User: How can an antibody grip a surface where aromatic rings sit among loops carrying both positive and negative charges? The target is a kringle domain of plasminogen from the European hedgehog, Erinaceus europaeus.

Target sequence: CKVGNGKYYRGTVSKTKTGLTCQKWSAETPHKPRFSPDENPSEGLDQNYCRNPDNDPKGPWCYTMDPEVRYEYCEIIQC

Starting antibody Fv: VH: QVQLVQSGAEVKKPGASVKVSCKASGYTDHKVDIHWVRQAPGQGLEWMGYIITSNGGTKYNEKFRGKATMTSDTSASTAYMELSSLRSDDTAVYYCARYDIADPSKVYWGQGTTVTVSS VL: DIVMTQSPSTLSASVGDRVTITCKASQDIRDWLAWYQQKPGKAPKLLISDATKLRSGVPSRFSGSGSGTEFTLTISSLQPDDFATYFCQQYYKQQLTFGQGTKLEIK

Folding the sequences together gives this model.
């Protein structure tokens, strides 16, 4: 579950709200990431888990494995 | 189509300050960075820093920390860069540039704002 | 910081010439490299992204190559409109850096 906008969410949800599989934060394909683990070491950008490195008020998101959909928000239940 | 329109040219005396604006239009994706880039007369491009429009977070080139202050007003789709304690070597063209999170290799430039500092 | 070093600083050439500009990065930046053209009094214009991808509306005489630490911009047959200053720029790190520029002048 998440608190607030999920800035500190560290769960393992790895699919977007429409069911797309998240791209790994360390990967550069299919999408080059603006937010990467190397540049954002404290943001918990592990594996392909939904995260909120830019403090987005709409909540955790990820880059998607669909080449046509760069990013999408995740559905994470409130605590 | 994204357009960035910067405020007009400024002539200032040493010791004064100046605030340059950069208004974005035509595209409203909140996941963008606004970068500021300086070009002194006859010189190359020098990165000053960025502001993340979604949360106001900033990163400065250390050369400009304390000289430049970056802010944004998301309701107005406008970023600002203020230069304090102006000196003659602050004379330059100042550009804003916007990155599209959807394609970080894409960038949109403002037309530039000339700041002239003279006694 | 990633230092971008261009060569040459100034290049004199004639219409119809093939010209080559080189950019070296101080560390591996993959293919995260852009080439810009800038004319006096104008903002930089993006020519090439991802080291090799020609942007829409840019003439096909422009090409980019390279990866890692060494990159090249080539103009296959120089036209009068091509006399300008050219910059490389890395975006591998969030702290962007530019090459110092190459001024392309008419001979």
């Amino acid at each position: 579950c998440k608190v607030g906008n999920g800035k500190y969410y560290r769960g393992t949800v790895s699919k977007t709200k429409t069911g797309l599989t998240c791209q790994k934060w360390s990967a550069e394909t299919p999408h080059k990431p603006r937010f990467s683990p190397d540049e954002n070491p404290s943001e918990g950008l592990d594996q392909n888990y939904c995260r909120n490195p830019d403090n987005d008020p709409k909540g955790p998101w990820c880059y998607t494995m669909d080449p046509e959909v760069r990013y999408e928000y995740c559905e994470i239940i409130q605590c | 189509q994204v357009q960035l329109v910067q405020s007009g040219a400024e002539v200032k005396k040493p010791g004064a300050s100046v605030k340059v604006s950069c208004k974005a239009s035509g595209y409203t994706d909140h996941k963008v960075d606004i970068h500021w880039v300086r070009q002194a007369p006859g010189q190359g491009l020098e990165w000053m820093g960025y502001i993340i429009t979604s949360n106001g977070g900033t990163k400065y080139n250390e050369k400009f920390r304390g000289k430049a202050t970056m802010t944004s007003d998301t309701s107005a789709s406008t970023a600002y860069m203020e230069l304090s304690s102006l000196r003659s070597d602050d004379t330059a063209v100042y550009y804003c540039a916007r990155y599209d999170i959807a394609d970080p290799s894409k960038v949109y430039w403002g037309q530039g704002t000339t700041v002239t500092v003279s006694s | 910081d990633i230092v971008m070093t261009q060569s040459p600083s100034t290049l004199s050439a004639s219409v119809g010439d093939r010209v080559t500009i080189t950019c070296k990065a101080s560390q591996d930046i993959r293919d995260w490299l852009a080439w810009y053209q800038q004319k006096p009094g104008k903002a930089p214009k993006l020519l090439i992204s991802d080291a090799t991808k020609l942007r829409s509306g840019v003439p096909s005489r422009f090409s980019g190559s390279g990866s890692g630490t060494e990159f090249t911009l080539t103009i296959s047959s120089l036209q009068p409109d091509d006399f300008a200053t050219y910059f490389c720029q890395q975006y591998y790190k969030q702290q962007l850096t530019f090459g110092q520029g190459t001024k392309l002048e008419i001979k």

Advisor: It has to cover the rings without burying polar groups that lack a partner. The structures and binding changes discussed here all come from computational prediction, not from experiment. HC and LC denote the antibody's heavy and light chains, and numbering runs sequentially along each chain rather than by an antibody scheme. The starting design, our first lead, has no reliably predicted position on the target.

User: What does LC Gln94→Lys do in the first round?

Advisor: It is predicted to be neutral. This CDR-L3 substitution adds a positive charge, but neither version docks convincingly, so there are no contacts to interpret. The start remains the current lead.

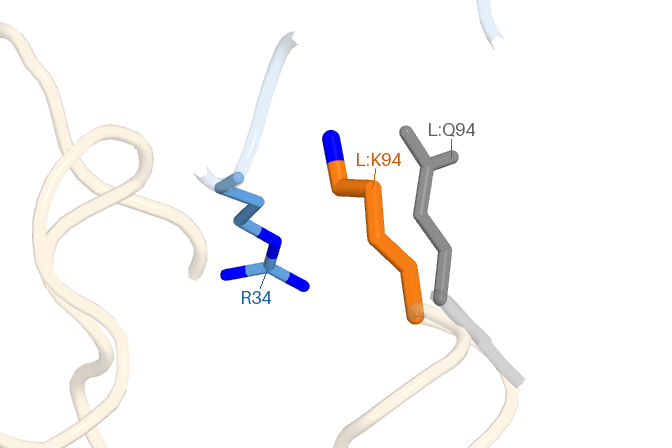
LC Gln94→Lys near target Arg34, with the old side chain gray, the new one orange and target residues blue. Here and below, any dashes link polar atoms that lie close in one sampled model; the text goes by what most predictions agree on, which may be fewer bonds.

User: And HC Ala102→Met, in CDR-H3?

Advisor: Predicted affinity hardly changes. With a long, flexible hydrophobic side chain here, the antibody's placement is still uncertain, and alanine stays.

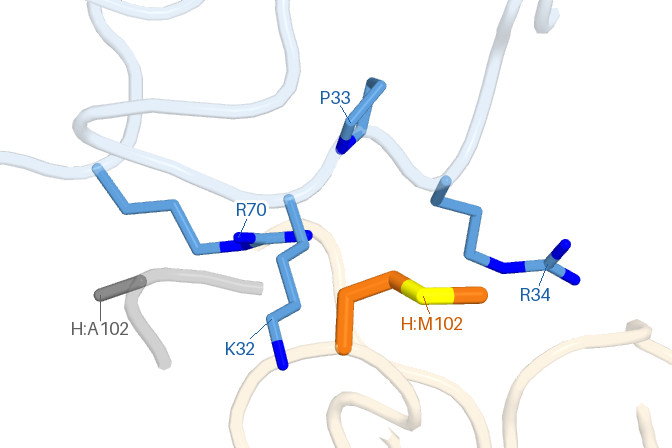
HC Ala102→Met with target Lys32, Pro33, Arg34 and Arg70.

User: What about HC Ala102→Thr?

Advisor: This is predicted to strengthen binding. A defined complex now emerges, with threonine against target Trp61, Tyr63 and Tyr71, and both its side chain and backbone hydrogen-bonded to target Arg70. A compact residue bearing a methyl and a hydroxyl seems to suit this aromatic patch and its polar edge. The variant becomes the current lead.

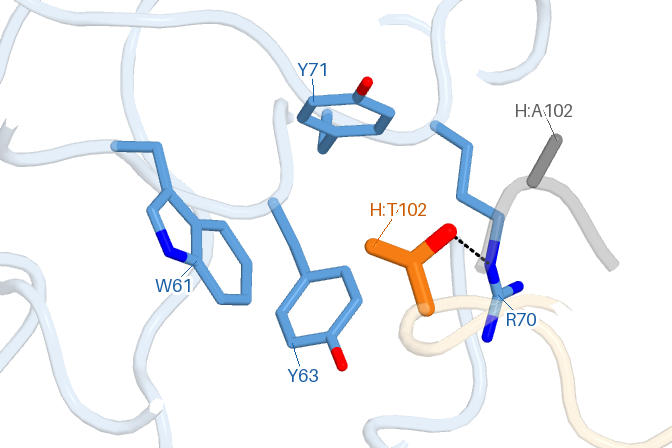
HC Ala102→Thr with target Trp61, Tyr63, Arg70 and Tyr71.

User: How does HC Ser54→Leu fare in CDR-H2?

Advisor: It is predicted to be harmless, without a gain. Serine only grazes target Pro57, whereas leucine rests against target Asp56 and Pro57. However, HC Asn55 loses its hydrogen bond to the backbone of target Asn55, which may cancel the extra packing. Serine stays.

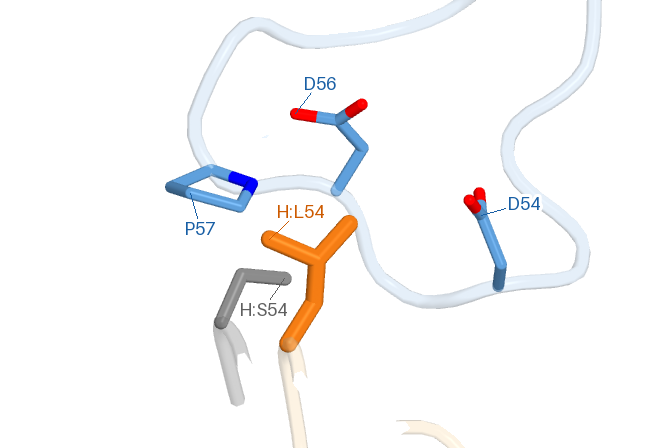
HC Ser54→Leu with target Asp54, Asp56 and Pro57.

User: And HC Ser54→Leu + LC Gln94→Met?

Advisor: The pair is predicted to be neutral and is not kept. Leucine meets target Pro57, while methionine gives up glutamine's hydrogen bonds with target Arg34 and Glu39 and just brushes that arginine. Gains elsewhere, including an HC Asp29 hydrogen bond to target Tyr71, appear to balance losses such as the HC Asp33 salt bridge to target Arg34.

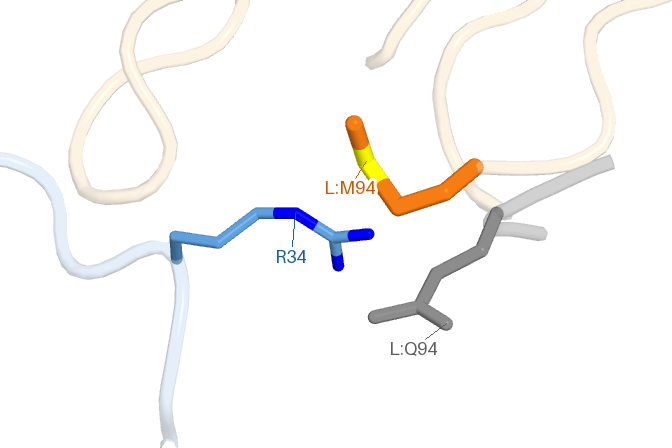
LC Gln94→Met with target Arg34.

User: What happens with LC Tyr92→Lys + LC Gln94→Met?

Advisor: Predicted affinity increases, and both CDR-L3 substitutions enter the current lead. Tyrosine's glancing contact with target Glu28 gives way to a light lysine contact with target Glu39. Methionine trades glutamine's hydrogen bonds for packing against target Arg34, and LC Trp32 leaves target Glu28. Charge attraction may help, but this round cannot separate the substitutions.

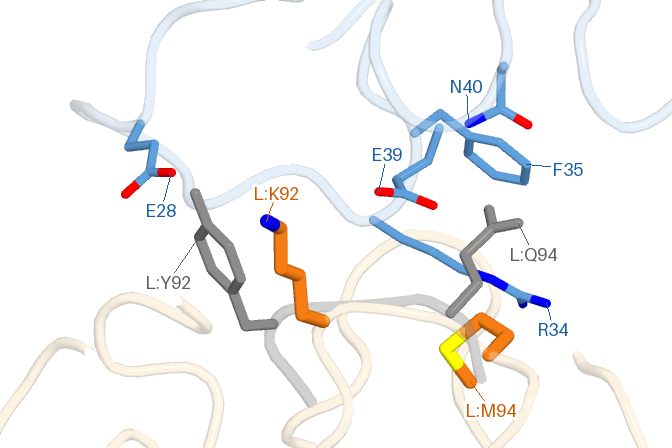
LC Tyr92→Lys + LC Gln94→Met with target Glu28, Arg34 and Glu39.

User: What about HC Asp103→Trp?

Advisor: It is predicted to weaken binding greatly. The CDR-H3 aspartate lies against target Arg70, whereas tryptophan engages target Lys32 and Arg34, and the antibody shifts. HC Asp29 gains contacts, but HC Ile101 comes away from target Phe35 and Asp54. The bulky ring probably disturbs how the loop sits, and it is not kept.

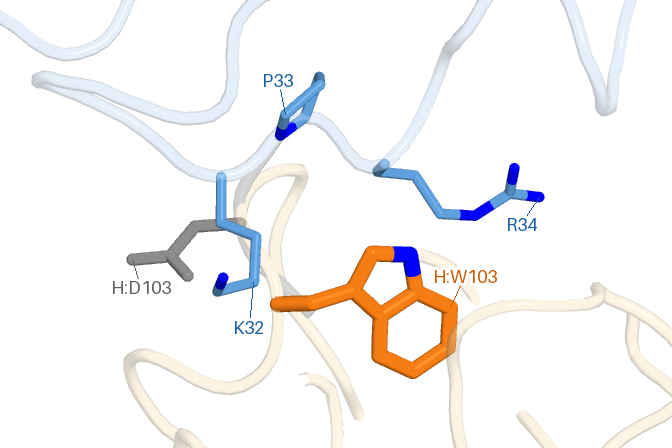
HC Asp103→Trp with target Lys32, Pro33 and Arg34.

User: How does HC Thr102→Val compare?

Advisor: It is a poorer predicted binder, so threonine stays. Valine has nearly the same shape, with a methyl replacing the hydroxyl. It still touches target Trp61, Arg70 and Tyr71 but loses the hydrogen bonds to target Tyr63 and Arg70. Elsewhere, HC Asp103 gains a salt bridge and LC Asp50 loses one. The comparison suggests that the hydroxyl matters.

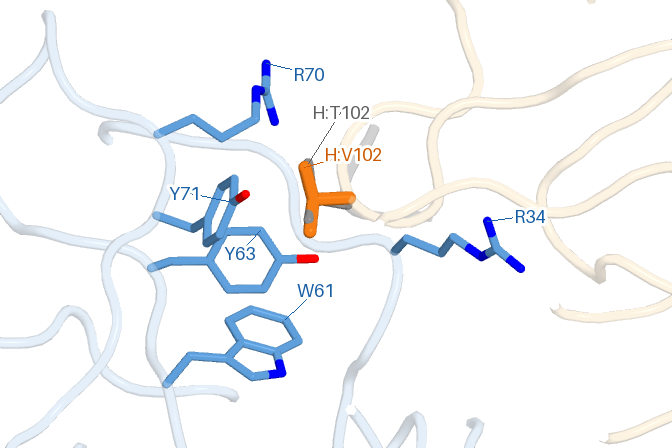
HC Thr102→Val with target Trp61, Tyr63, Arg70 and Tyr71.

User: And the reversal LC Met94→Gln?

Advisor: It is predicted to be neutral. Hydrogen bonds with target Glu39 and Asn40 replace the packing against target Arg34. Methionine is retained, but since glutamine does about as well, LC Lys92 probably accounts for the earlier joint gain.

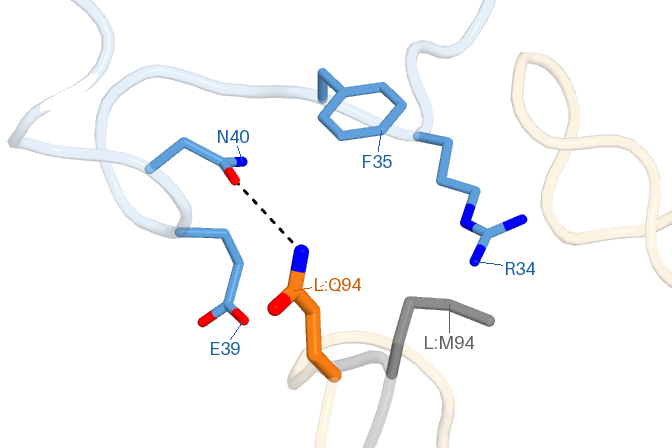
LC Met94→Gln with target Arg34, Glu39 and Asn40.

User: What does HC Thr53→Pro do?

Advisor: It is predicted to be beneficial and joins the current lead. Neither residue makes lasting contact with the target, so contacts do not explain the result. Proline restricts the backbone and might steady CDR-H2, though that is conjecture.

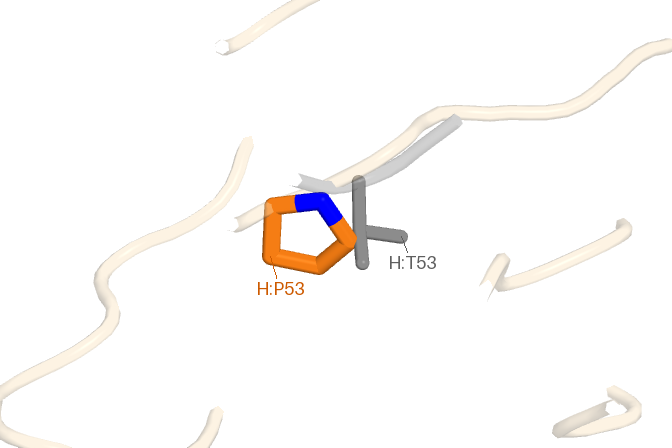
HC Thr53→Pro, with no target residue near enough to show.

User: What about HC Lys31→Tyr + LC Trp32→Asp?

Advisor: Predicted affinity decreases sharply, and the pair is dropped. In the current lead, the CDR-H1 lysine forms salt bridges with target Asp54 and Asp56 and lies against target Trp61 and Tyr71. The CDR-L1 tryptophan covers target Lys32. The variant cannot be placed reliably. Removing a cation from an acidic, aromatic pocket looks costly, but either substitution could be responsible.

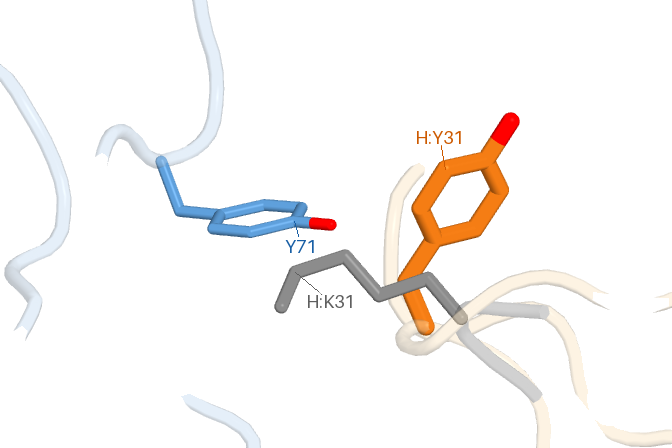
HC Lys31→Tyr with target Tyr71.

User: And LC Arg30→Tyr, in CDR-L1?

Advisor: It is predicted to be strongly deleterious, leaving no dependable binding arrangement. Arginine only skims target Glu28, which hardly explains so large an effect. Longer-range attraction to the target's acidic residues may contribute. Arginine stays.

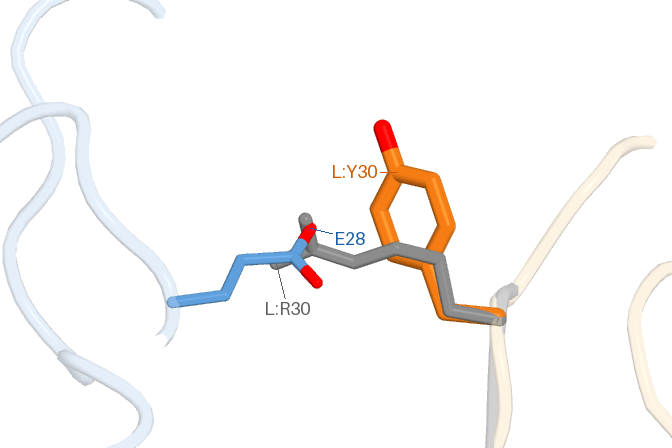
LC Arg30→Tyr with target Glu28.

User: How does HC Asp103→Gln + LC Asp31→Tyr fare?

Advisor: This is a far poorer predicted binder and is set aside. In the current lead, HC Asp103 forms a salt bridge with target Arg70, as does LC Asp31 with target Lys32. With neutral replacements, the docking becomes uncertain. Lost charge pairing is a likely cause, though each substitution's share is unknown.

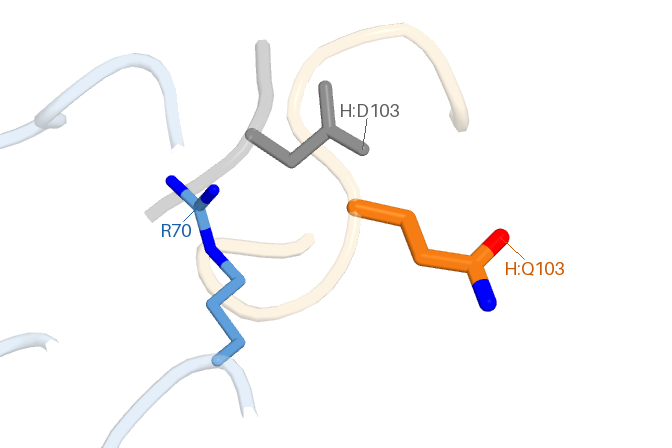
HC Asp103→Gln with target Arg70.

User: What happens with HC Thr102→Ala + LC Lys92→Tyr?

Advisor: Together they are predicted to be very harmful, and no well-defined complex remains. Alanine lacks threonine's hydroxyl for target Arg70 and offers the aromatic patch less surface. Tyrosine cannot reproduce the salt bridge that lysine now makes with target Glu39. Both losses may matter, and neither reversal is kept.

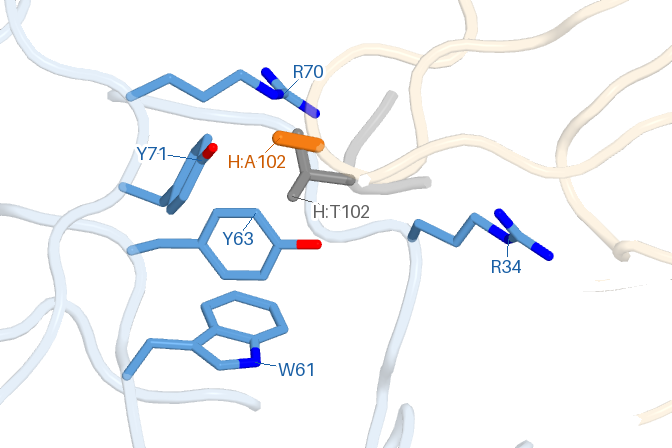
HC Thr102→Ala with target Trp61, Tyr63, Arg70 and Tyr71.

User: And LC Lys92→Tyr alone?

Advisor: It is predicted to weaken binding markedly. Tyrosine still lies against target Glu39, but the salt bridge is gone. New contacts, including a salt bridge from LC Arg30 to target Asp38, do not make up for it. This isolates the lysine, which stays, and suggests that its charge is what counts.

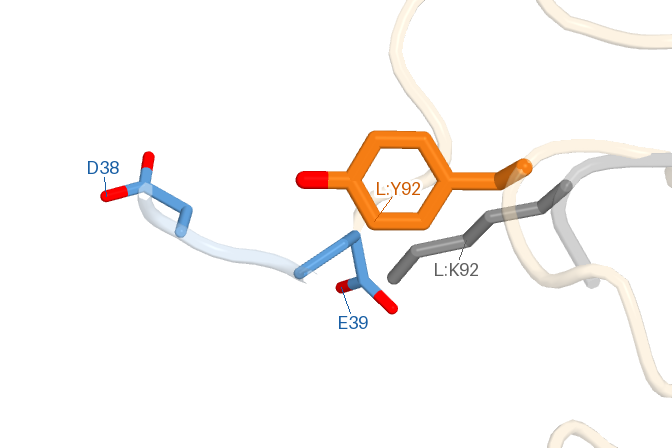
LC Lys92→Tyr with target Asp38 and Glu39.

User: What about HC Ser54→Tyr + HC Thr102→Val?

Advisor: Predicted affinity decreases steeply, so the current lead stands. Tyrosine keeps serine's contact with target Pro57, adds packing against target Asp56 and hydrogen-bonds to target Asp54. Valine keeps the backbone hydrogen bonds but loses the side-chain bond to target Arg70 and the packing against target Tyr63. Valine's earlier result makes it a suspect, but tyrosine may add to the cost.

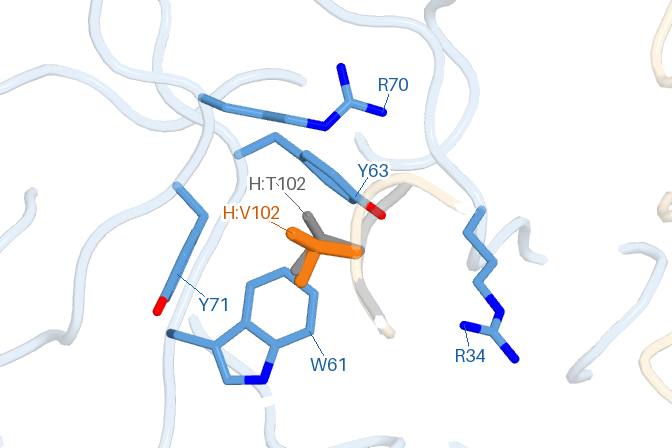
HC Thr102→Val with target Trp61, Tyr63, Arg70 and Tyr71.

User: What does LC Met94→Tyr do?

Advisor: It is predicted to be deleterious and is not adopted. Methionine leans on target Arg34, while tyrosine finds no consistent partner, and nearby LC Lys92 loses its salt bridge to target Glu39. A rigid ring may fit less easily here than flexible methionine or glutamine.

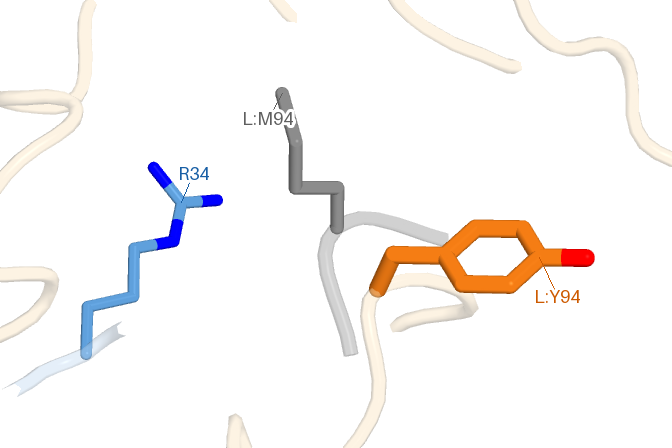
LC Met94→Tyr with target Arg34.

User: And HC Ser54→Ile?

Advisor: It is predicted to be neutral, and serine stays. Both residues rest against target Pro57, and an added contact between HC Lys31 and target Tyr73 brings no clear benefit. As with leucine, extra hydrophobic bulk seems merely tolerated.

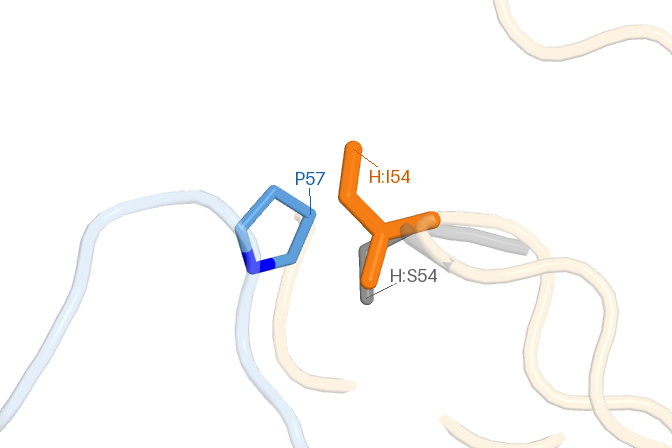
HC Ser54→Ile with target Pro57.

User: Which design comes out best overall?

Advisor: The one carrying HC Thr53→Pro + HC Ala102→Thr + LC Tyr92→Lys + LC Gln94→Met. It is a far better predicted binder than the start, although confidence in its modelled interface is only moderate.

Its sequence: VH: QVQLVQSGAEVKKPGASVKVSCKASGYTDHKVDIHWVRQAPGQGLEWMGYIIPSNGGTKYNEKFRGKATMTSDTSASTAYMELSSLRSDDTAVYYCARYDITDPSKVYWGQGTTVTVSS VL: DIVMTQSPSTLSASVGDRVTITCKASQDIRDWLAWYQQKPGKAPKLLISDATKLRSGVPSRFSGSGSGTEFTLTISSLQPDDFATYFCQQYKKMQLTFGQGTKLEIK

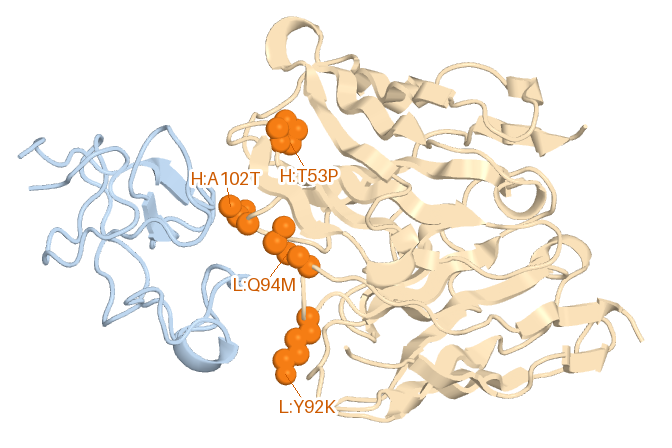
The whole final complex, with the target pale blue, the antibody pale orange and side chains that differ from the start as orange spheres.

User: So what does this target want from a binder?

Advisor: The predictions favor a compact, hydroxyl-bearing threonine at HC 102, set against target Trp61, Tyr63 and Tyr71 and hydrogen-bonded to target Arg70. They also favor a positive lysine at LC 92, facing target Glu39. Single substitutions support both, along with HC Pro53 and LC Arg30, whose roles are less clear.

Around these, the modelled interface matches charges. HC Lys31 pairs with target Asp54 and Asp56, and HC Asp103 with target Arg70. LC Asp31 and LC Asp50 pair with target Lys32, which LC Trp32 also covers. The evidence here is less direct, resting mostly on contacts and combined substitutions.

There is more latitude at HC 54, where serine, leucine and isoleucine fare alike, and at LC 94, which accepts methionine or glutamine. The predictions argue against removing the paired charges, losing the hydroxyl at HC 102, or placing tryptophan at HC 103 or tyrosine at LC 30, 92 or 94.